# Designing an antibody against a DUF448 protein

An arginine on a strand of the target is surrounded by the starting antibody: a glutamate pairs with its charge while aromatic rings lie against it. The target is a DUF448 domain-containing protein from a Candidatus Rokubacteria bacterium.

Target: MDDGTRERGTTRRWRRPGVSASAIPWRTCIGCRKVKPQADLMRLVRGPDGRVEMDRRGPGRGAYVCTSEECIGRALKGGRLAQAFRKPCEAGESLTRWVPRR

Starting antibody Fv: VH: QVQLQESGPGLVKPSETLSLTCTVSGYSISSGDYWGWIRQPPGKGLEWIGSIDHSGSSYYNPSLKTRVTISVDTSKNQFSLKLSSVTAADTAVYYCARESYLSDSEDSGGVFVFDIWGQGTMVTVSS VL: QSALTQPPSASGSPGQSVTISCTGTSSDVGYVFYVSWYQQHPGKAPKLMIYEVSNRPSGVPDRFSGSKSGNTASLTVSGLQAEDEADYYCSSQDTEGYVVFGGGTKLTVL

Structure prediction before any mutation:
């Protein structure tokens, strides 16, 4: 392992040794550009077929978005996904059919 | 290859509006990037002015916000800076830059960074 | 005043390693989690050297490395060469997505 914060094998670990609350990873939302703790954002992953899905634990390059209609809508526009993943992207069903709970 | 080039008057009178244009070649301004303006007074550090995406969503440095407008002309593949009510303190080299969301590993998050810069243009505010 | 603090200068002899620090001035840890580093030679535009604390863009030599500990990010230049003499700026986003630059560090190769 070349960094001490890399998870060993999977993202399904419920806690990471040695990480304080102030050291929790922070990410930029690709929709609104705000920087938030990773836990407050939804992870997006580009699969082998180029389809991007919401996937909190999947392997591969991640991008992050607020779980709001505005931010998800902005993530789907203007080539934002393709820029973020540096590859052609198609929005998957978790994005195109996303609705707020309630 | 992606190139950014600043253009505009190099001399502006006090109280007038500084106006610059950045022309993007080899890359579409309608991509998912942001497009930024950064300035550097002679012998001083870098100061972010603001950033905009092609849809017109803009973010401005709070210290300049009341005087700054950034705009995009997608038909010309250009974005522009206007800074009103200038003083000698606005004398600087002005850079335009592409601000890209970079995500490089399975477990890292993304961040916007300025990965491609123009050469810069000197603007002097003087009577 | 910048929310990111850098020493105004650093120096080293050819072949040595030099470390430049970048410290957040508030407890908002967002500043140091996403630090990037820019190199600027006199009269030239800045060049992105490091992003997201420790990642190098294509074409940046591996003797440039980044790290973070607590509220401080660091740029280390190993195997110092004359061409490394330049100004170095750290940068980050605050929680509102606004960009912040450190004050800059002039690196002198002795």
């Amino acid at each position: 392992m070349d960094d001490g914060t890399r998870e060993r094998g999977t993202t399904r670990r419920w806690r990471r040794p040695g990480v304080s609350a102030s050291a929790i990873p922070w990410r930029t939302c690709i929709g609104c550009r705000k920087v938030k703790p990773q836990a407050d954002l939804m992870r997006l992953v580009r699969g082998p077929d180029g389809r991007v899905e919401m996937d909190r634990r999947g392997p591969g390059r991640g991008a992050y978005v607020c779980t709001s209609e505005e931010c998800i809508g902005r993530a789907l526009k203007g080539g934002r996904l393709a820029q973020a993943f540096r590859k052609p992207c198609e929005a998957g069903e978790s994005l195109t059919r996303w609705v707020p709970r309630r | 290859q992606v190139q950014l080039q600043e253009s505009g008057p190099g001399l502006v009178k006090p109280s007038e509006t500084l106006s610059l244009t950045c022309t993007v070649s080899g890359y579409s301004i309608s991509s998912g990037d942001y497009w930024g303006w950064i300035r550097q007074p002679p012998g001083k550090g870098l100061e972010w002015i603001g950033s905009i995406d092609h849809s017109g969503s803009s973010y401005y440095n709070p210290s300049l916000k009341t005087r700054v407008t950034i705009s995009v002309d997608t038909s010309k593949n250009q974005f522009s800076l206007k800074l009103s009510s200038v003083t000698a303190a606005d004398t600087a080299v002005y850079y335009c830059a592409r601000e890209s969301y970079l995500s490089d590993s399975e477990d890292s998050g993304g961040v916007f960074v300025f990965d491609i810069w123009g050469q810069g243009t000197m603007v002097t505010v003087s009577s | 005043q910048s929310a990111l603090t850098q020493p105004p200068s650093a120096s080293g002899s050819p072949g040595q390693s030099v470390t430049i620090s970048c410290t957040g001035t508030s407890s908002d840890v967002g500043y140091v989690f996403y630090v990037s580093w820019y190199q600027q030679h006199p009269g030239k535009a800045p060049k992105l050297m490091i992003y997201e604390v420790s990642n190098r863009p294509s074409g940046v030599p591996d003797r440039f490395s980044g790290s973070k500990s607590g509220n401080t990010a660091s740029l280390t230049v190993s195997g110092l060469q004359a061409e490394d003499e330049a100004d170095y700026y750290c940068s980050s986003q605050d929680t509102e997505g606004y960009v912040v630059f450190g004050g800059g560090t002039k690196l002198t190769v002795l």

Structures and substitution effects here all come from computational prediction, not experiment. H: and L: mark the antibody's heavy and light chains, each numbered sequentially; unprefixed residues, like that arginine, Arg33, belong to the target. Each design is built on and compared with the baseline, the best design so far.

## H:S30I

Q: H:Ser30 in CDR-H1 only grazes Gly78. What does isoleucine do here?

A: It is predicted to be harmless but no help, and is not kept. H:Ile30 finds no lasting contact, suggesting a peripheral position.

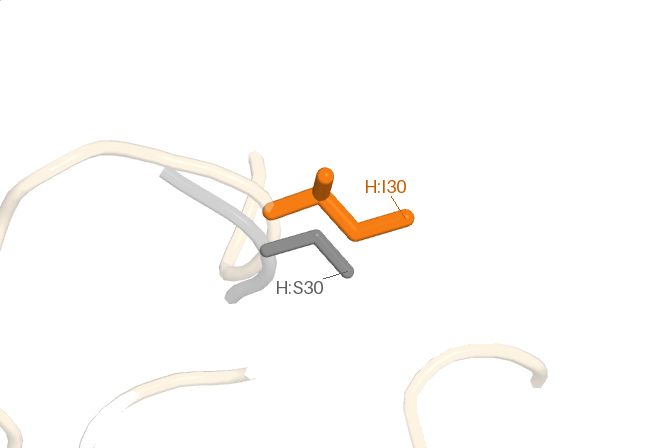
H:S30I, with the old side chain gray and the new orange; target residues, blue in close-ups, are too distant to appear here. Throughout, dashed lines are the polar contacts of just the one model drawn; a bond that most other predictions lack is treated as absent in the text.

## H:D53N and H:E99Y

Q: H:Asp53 in CDR-H2 forms a salt bridge with Arg80, and H:Glu99 in CDR-H3 with Arg33. What if both become neutral?

A: The predicted effect is strongly negative, and both are discarded. The complex cannot be modelled reliably. Lost charge pairing is a plausible cause, though neither substitution is tested alone.

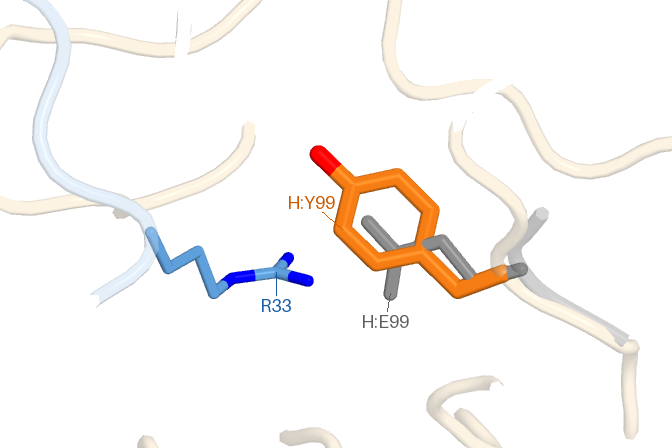
H:E99Y beside Arg33, with the variant overlaid on the baseline pose.

## H:H54K

Q: H:His54 in CDR-H2 rests against Gly78. How does lysine compare?

A: The predicted effect is neutral, so histidine stays. Lysine rests on the same glycine, suggesting that this contact needs no ring.

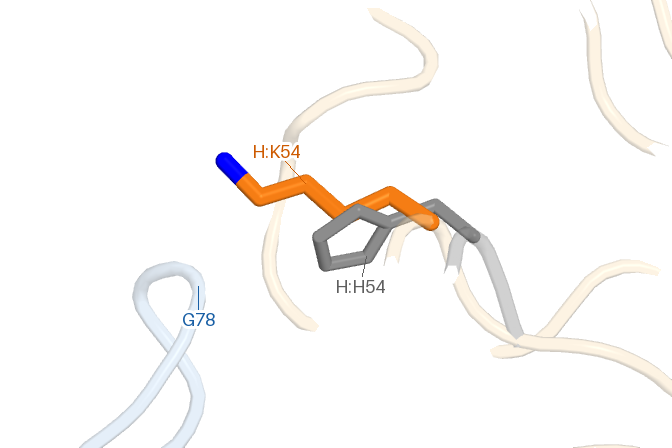
H:H54K beside Gly78.

## L:T95N

Q: L:Thr95 in CDR-L3 shares a backbone hydrogen bond with the target's Val35. What follows from asparagine?

A: The substitution is predicted to be harmless, without earning a place. L:Asn95 merely brushes Trp26, Lys34 and Val35, so that bond seems dispensable.

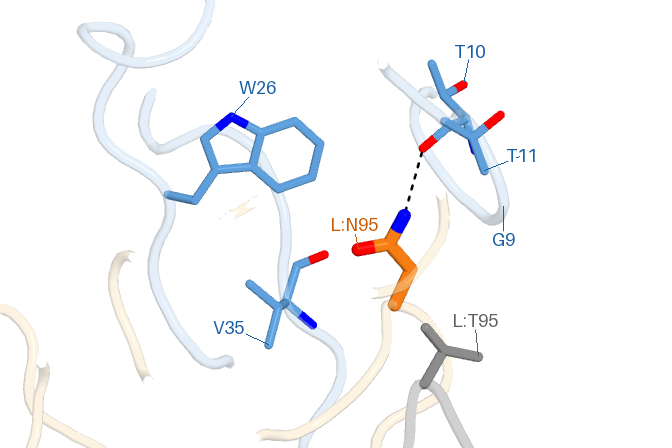
L:T95N near Trp26 and Val35.

## H:S30Y and H:D53Q

Q: H:Ser30 skims Gly78, while H:Asp53 pairs with Arg80. How do tyrosine and glutamine fare?

A: Together they are predicted to be harmful and are dropped. No dependable pose emerges. Glutamine's lack of charge may matter, but the bulky tyrosine could contribute.

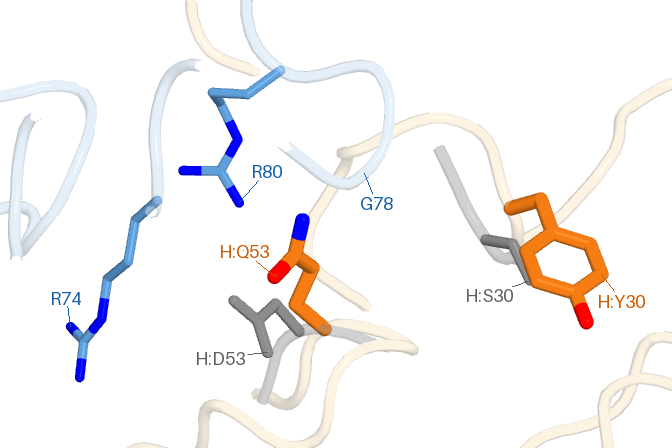
H:D53Q and H:S30Y near Arg74, Gly78 and Arg80.

## H:S103D

Q: H:Ser103 in CDR-H3 hydrogen-bonds to Arg61 through its backbone. What does a negative charge do here?

A: Little, by prediction, and serine remains. Aspartate keeps the backbone bond but forms no salt bridge, while H:Tyr101 loses its packing on Thr28 and its bond to Gln83. A nearby arginine does not guarantee pairing.

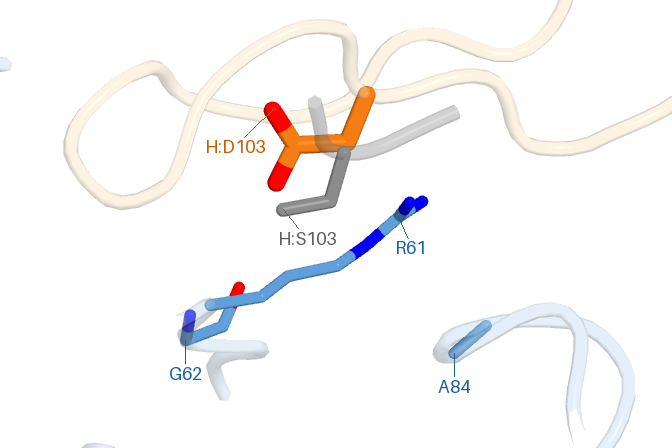
H:S103D near Arg61, Gly62 and Ala84.

## H:Y34H

Q: H:Tyr34 in CDR-H1 lies against Arg33. What happens with a smaller ring?

A: The predicted effect is neutral, and the baseline holds. Histidine hardly reaches Arg33 or Arg80, and the pose shifts, breaking the H:Asp53 salt bridge. New hydrogen bonds, from H:Ser103 to Arg61 and L:Gln93 to the Arg33 backbone, may compensate.

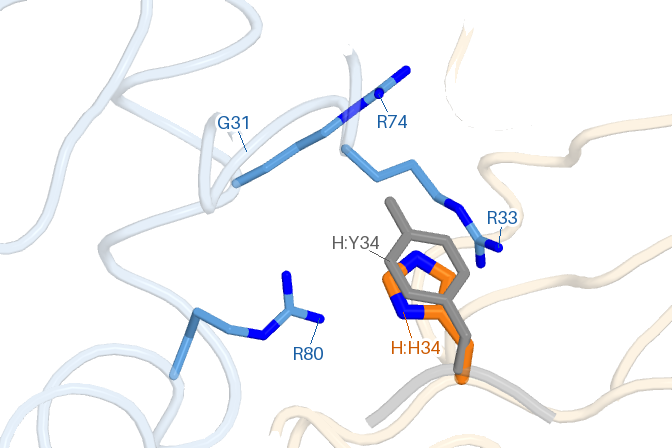
H:Y34H near Arg33 and Arg80.

## H:Y59S and H:S108F

Q: H:Tyr59 in CDR-H2 bonds to the Cys32 backbone and leans on Arg33; H:Ser108 in CDR-H3 grazes Arg27, Gly62 and Tyr64. What if the first shrinks and the second grows?

A: The pair is predicted to be harmless but is not adopted. H:Ser59 scarcely meets Arg33, while the H:Phe108 backbone bonds to Arg27 and H:Leu102 settles against Arg86. Gains may offset losses.

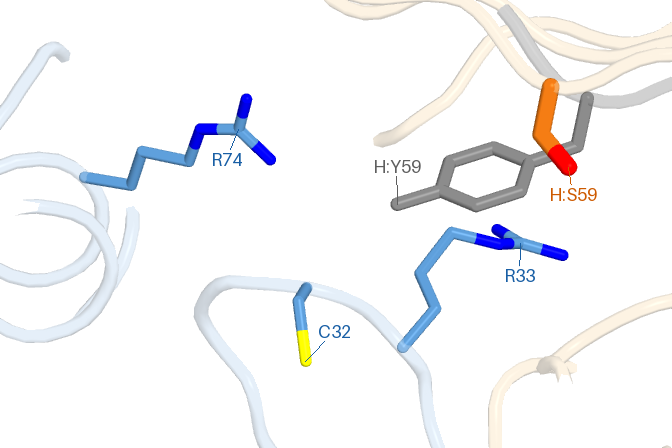
H:Y59S near Cys32, Arg33 and Arg74.

## H:S31D and H:G32A

Q: In CDR-H1, H:Ser31 brushes Gly78, and the H:Gly32 backbone bonds to Gly78 and Arg80. What do aspartate and alanine bring?

A: No real change is predicted, and neither is retained. Both touch the target only lightly, and the glycine's bonds vanish. New bonds from H:Ser103 and L:Gln93 may again make up the difference.

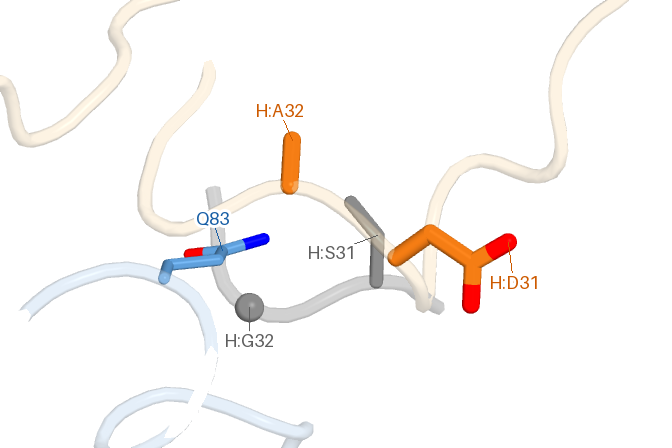
H:G32A and H:S31D near Gln83, with the old binder overlaid on the new pose.

## H:D53Y and H:S103G

Q: H:Asp53 pairs with Arg80, and the H:Ser103 backbone holds Arg61. What about tyrosine and glycine?

A: This design is predicted to be very harmful and is set aside. Its pose is too uncertain to read. Losing H:Asp53 is a recurring suspect, although glycine could also loosen CDR-H3.

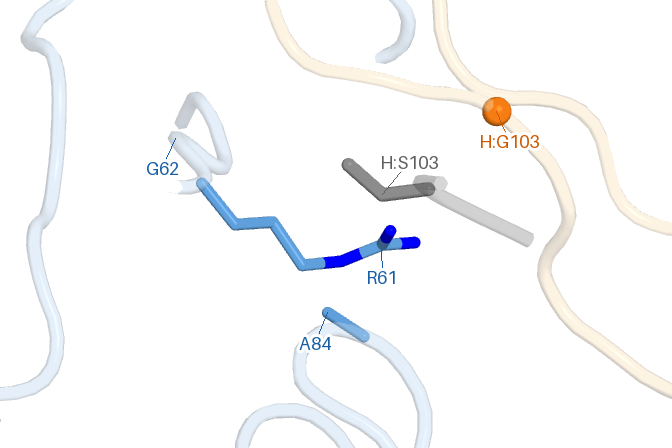
H:S103G near Arg61, Gly62 and Ala84.

## H:S57Q

Q: H:Ser57 in CDR-H2 just reaches Arg74, on a target helix. What does a longer polar side chain do?

A: The predicted effect is positive, making this the new baseline. H:Gln57 lies against Arg74 and hydrogen-bonds to the Gly31 backbone. Its length probably spans a gap that serine cannot.

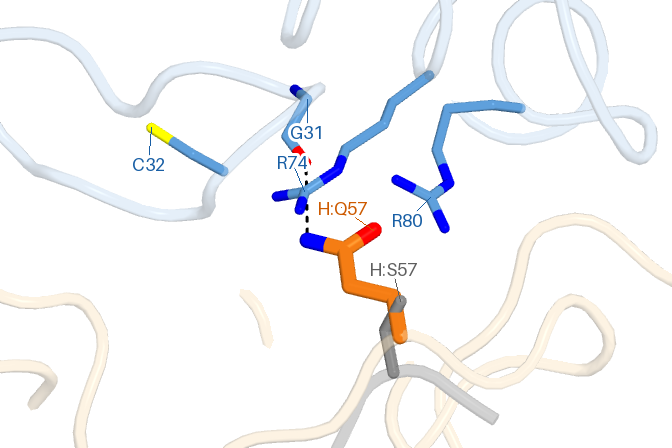
H:S57Q among Gly31, Cys32, Arg74 and Arg80.

## H:S31P and H:G109L

Q: H:Ser31 grazes Gly78, and H:Gly109 in CDR-H3 skims Arg27 and Thr28. How do proline and leucine fit?

A: The predicted effect is sharply negative, so neither stays. Proline contacts Gly78 and leucine Arg27, but the pose moves, and the backbone bonds from H:Gly32 to Arg80 and H:Tyr101 to Gln83 give way to others. Either substitution might distort its loop.

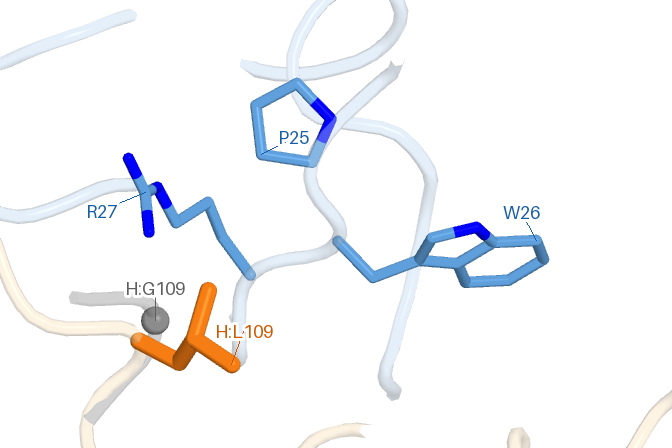
H:G109L near Pro25, Trp26 and Arg27.

## H:S30P and H:S51I

Q: H:Ser30 lies at the edge of Gly78, and H:Ser51 in CDR-H2 at the edge of Arg33. What comes of proline and isoleucine?

A: They are predicted to be harmless, with no gain to carry forward. Proline makes no stable contact; isoleucine presses on Arg33. The pose shifts and H:Tyr101 loses its Gln83 bond, perhaps cancelling any benefit.

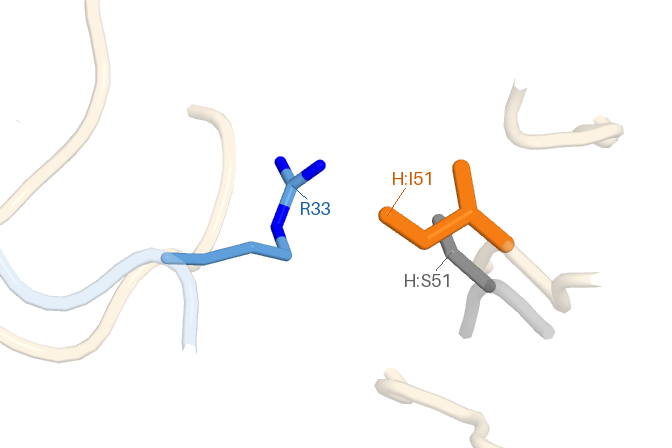
H:S51I beside Arg33.

## H:D33E and H:S103W

Q: H:Asp33 in CDR-H1 rests on Gln83, and H:Ser103 bonds to Arg61 through its backbone. What if both are enlarged?

A: The pair is predicted to be helpful and joins the baseline. Glutamate still rests on Gln83, while tryptophan packs against Arg61 and Phe85. Its broad ring suits both a flat guanidinium group and an aromatic neighbour, a likely explanation, though it is never tested alone.

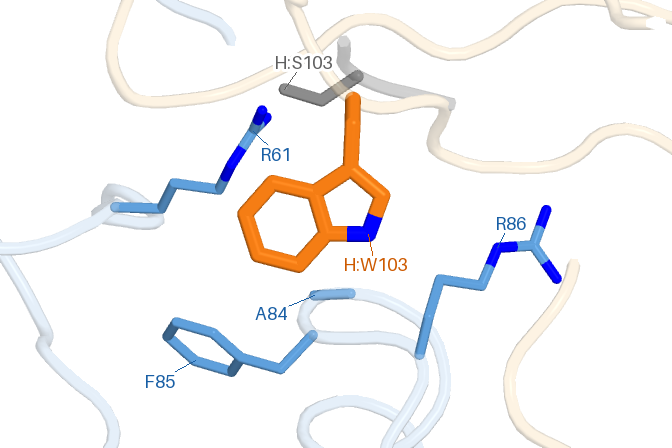
H:S103W among Arg61, Ala84, Phe85 and Arg86.

## H:Y59H and L:Y31F

Q: H:Tyr59 bonds to the Cys32 backbone and contacts Cys32 and Arg33; L:Tyr31 in CDR-L1 has no regular partner. What do histidine and phenylalanine change?

A: The predicted effect is positive, and both are carried forward. H:His59 keeps only the Arg33 contact, and L:Phe31 stays clear. Elsewhere, H:Asp107 gains a salt bridge with Arg61 and a backbone bond with Gly62. That may explain the gain, but how either substitution would cause it is unclear.

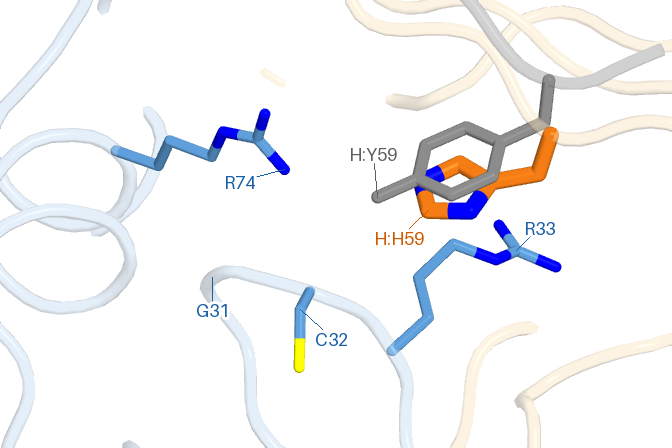
H:Y59H near Cys32, Arg33 and Arg74.

## L:V35L and L:T95S

Q: L:Val35 in CDR-L1 makes no consistent contact, while L:Thr95 bonds backbone to backbone with the target's Val35. How do leucine and serine perform?

A: They are predicted to be harmful, leaving the baseline unchanged. Serine preserves the bond and leucine stays off the target. Elsewhere, L:Val29 meets Trp26 and H:Tyr34 loses a hydrogen bond to Arg80. The contacts offer no clear explanation.

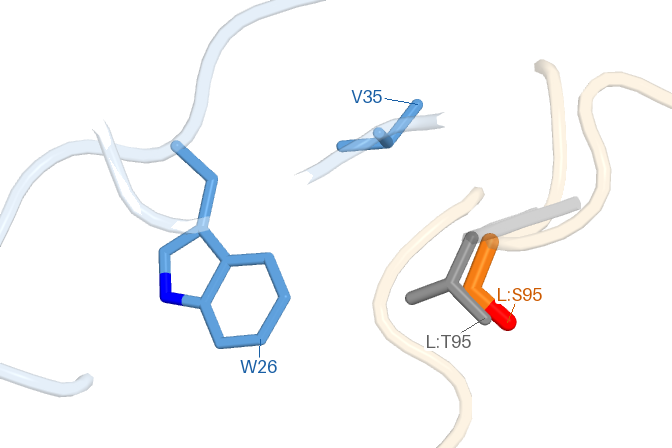
L:T95S near Trp26 and Val35.

## L:E96N

Q: L:Glu96 in CDR-L3 forms a salt bridge with Lys34. What happens with asparagine?

A: The predicted effect is negative, so glutamate stays. L:Asn96 only brushes Arg33 and Lys34. H:Asp107 also loses its salt bridge and Gly62 bond, and H:Ser108 its bond to Tyr64. The charge pair probably helps steady the wider interface.

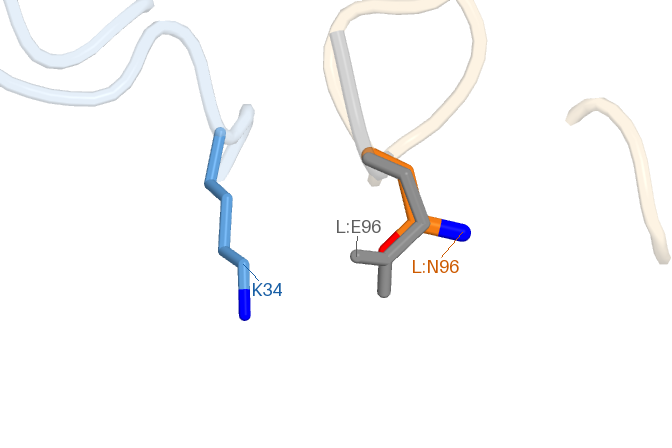
L:E96N beside Lys34.

## What this target wants

The best design carries H:D33E, H:S57Q, H:Y59H, H:S103W and L:Y31F. It is predicted to be a large improvement on the start, with a confidently modelled interface.

Final antibody: VH: QVQLQESGPGLVKPSETLSLTCTVSGYSISSGEYWGWIRQPPGKGLEWIGSIDHSGQSHYNPSLKTRVTISVDTSKNQFSLKLSSVTAADTAVYYCARESYLWDSEDSGGVFVFDIWGQGTMVTVSS VL: QSALTQPPSASGSPGQSVTISCTGTSSDVGFVFYVSWYQQHPGKAPKLMIYEVSNRPSGVPDRFSGSKSGNTASLTVSGLQAEDEADYYCSSQDTEGYVVFGGGTKLTVL

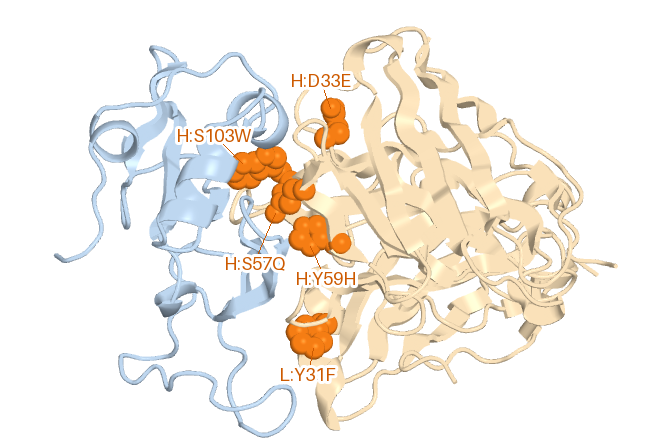
The final complex, with the target pale blue, the binder pale orange and the changed side chains as orange spheres.

The predictions favor acidic side chains aimed at this basic surface: H:Asp53 at Arg80, H:Glu99 at Arg33, H:Asp107 at Arg61 and L:Glu96 at Lys34. Only the last is tested in isolation.

Around these, they favor a long polar side chain at H:57, reaching Gly31 and Arg74, and probably a large aromatic at H:103, against Arg61 and Phe85. Other rings complete the modelled interface: H:Tyr34 and H:His59 on Arg33, H:Tyr101 and H:Phe112 on Ile30, and L:Tyr34 on Trp26.

The predictions argue against neutralizing L:Glu96, against replacing H:Asp53, whose loss accompanies a setback whenever it is substituted, and against the combinations H:S31P with H:G109L and L:V35L with L:T95S. Added bulk is not favored for its own sake, since new packing can come with a shifted pose and no predicted gain.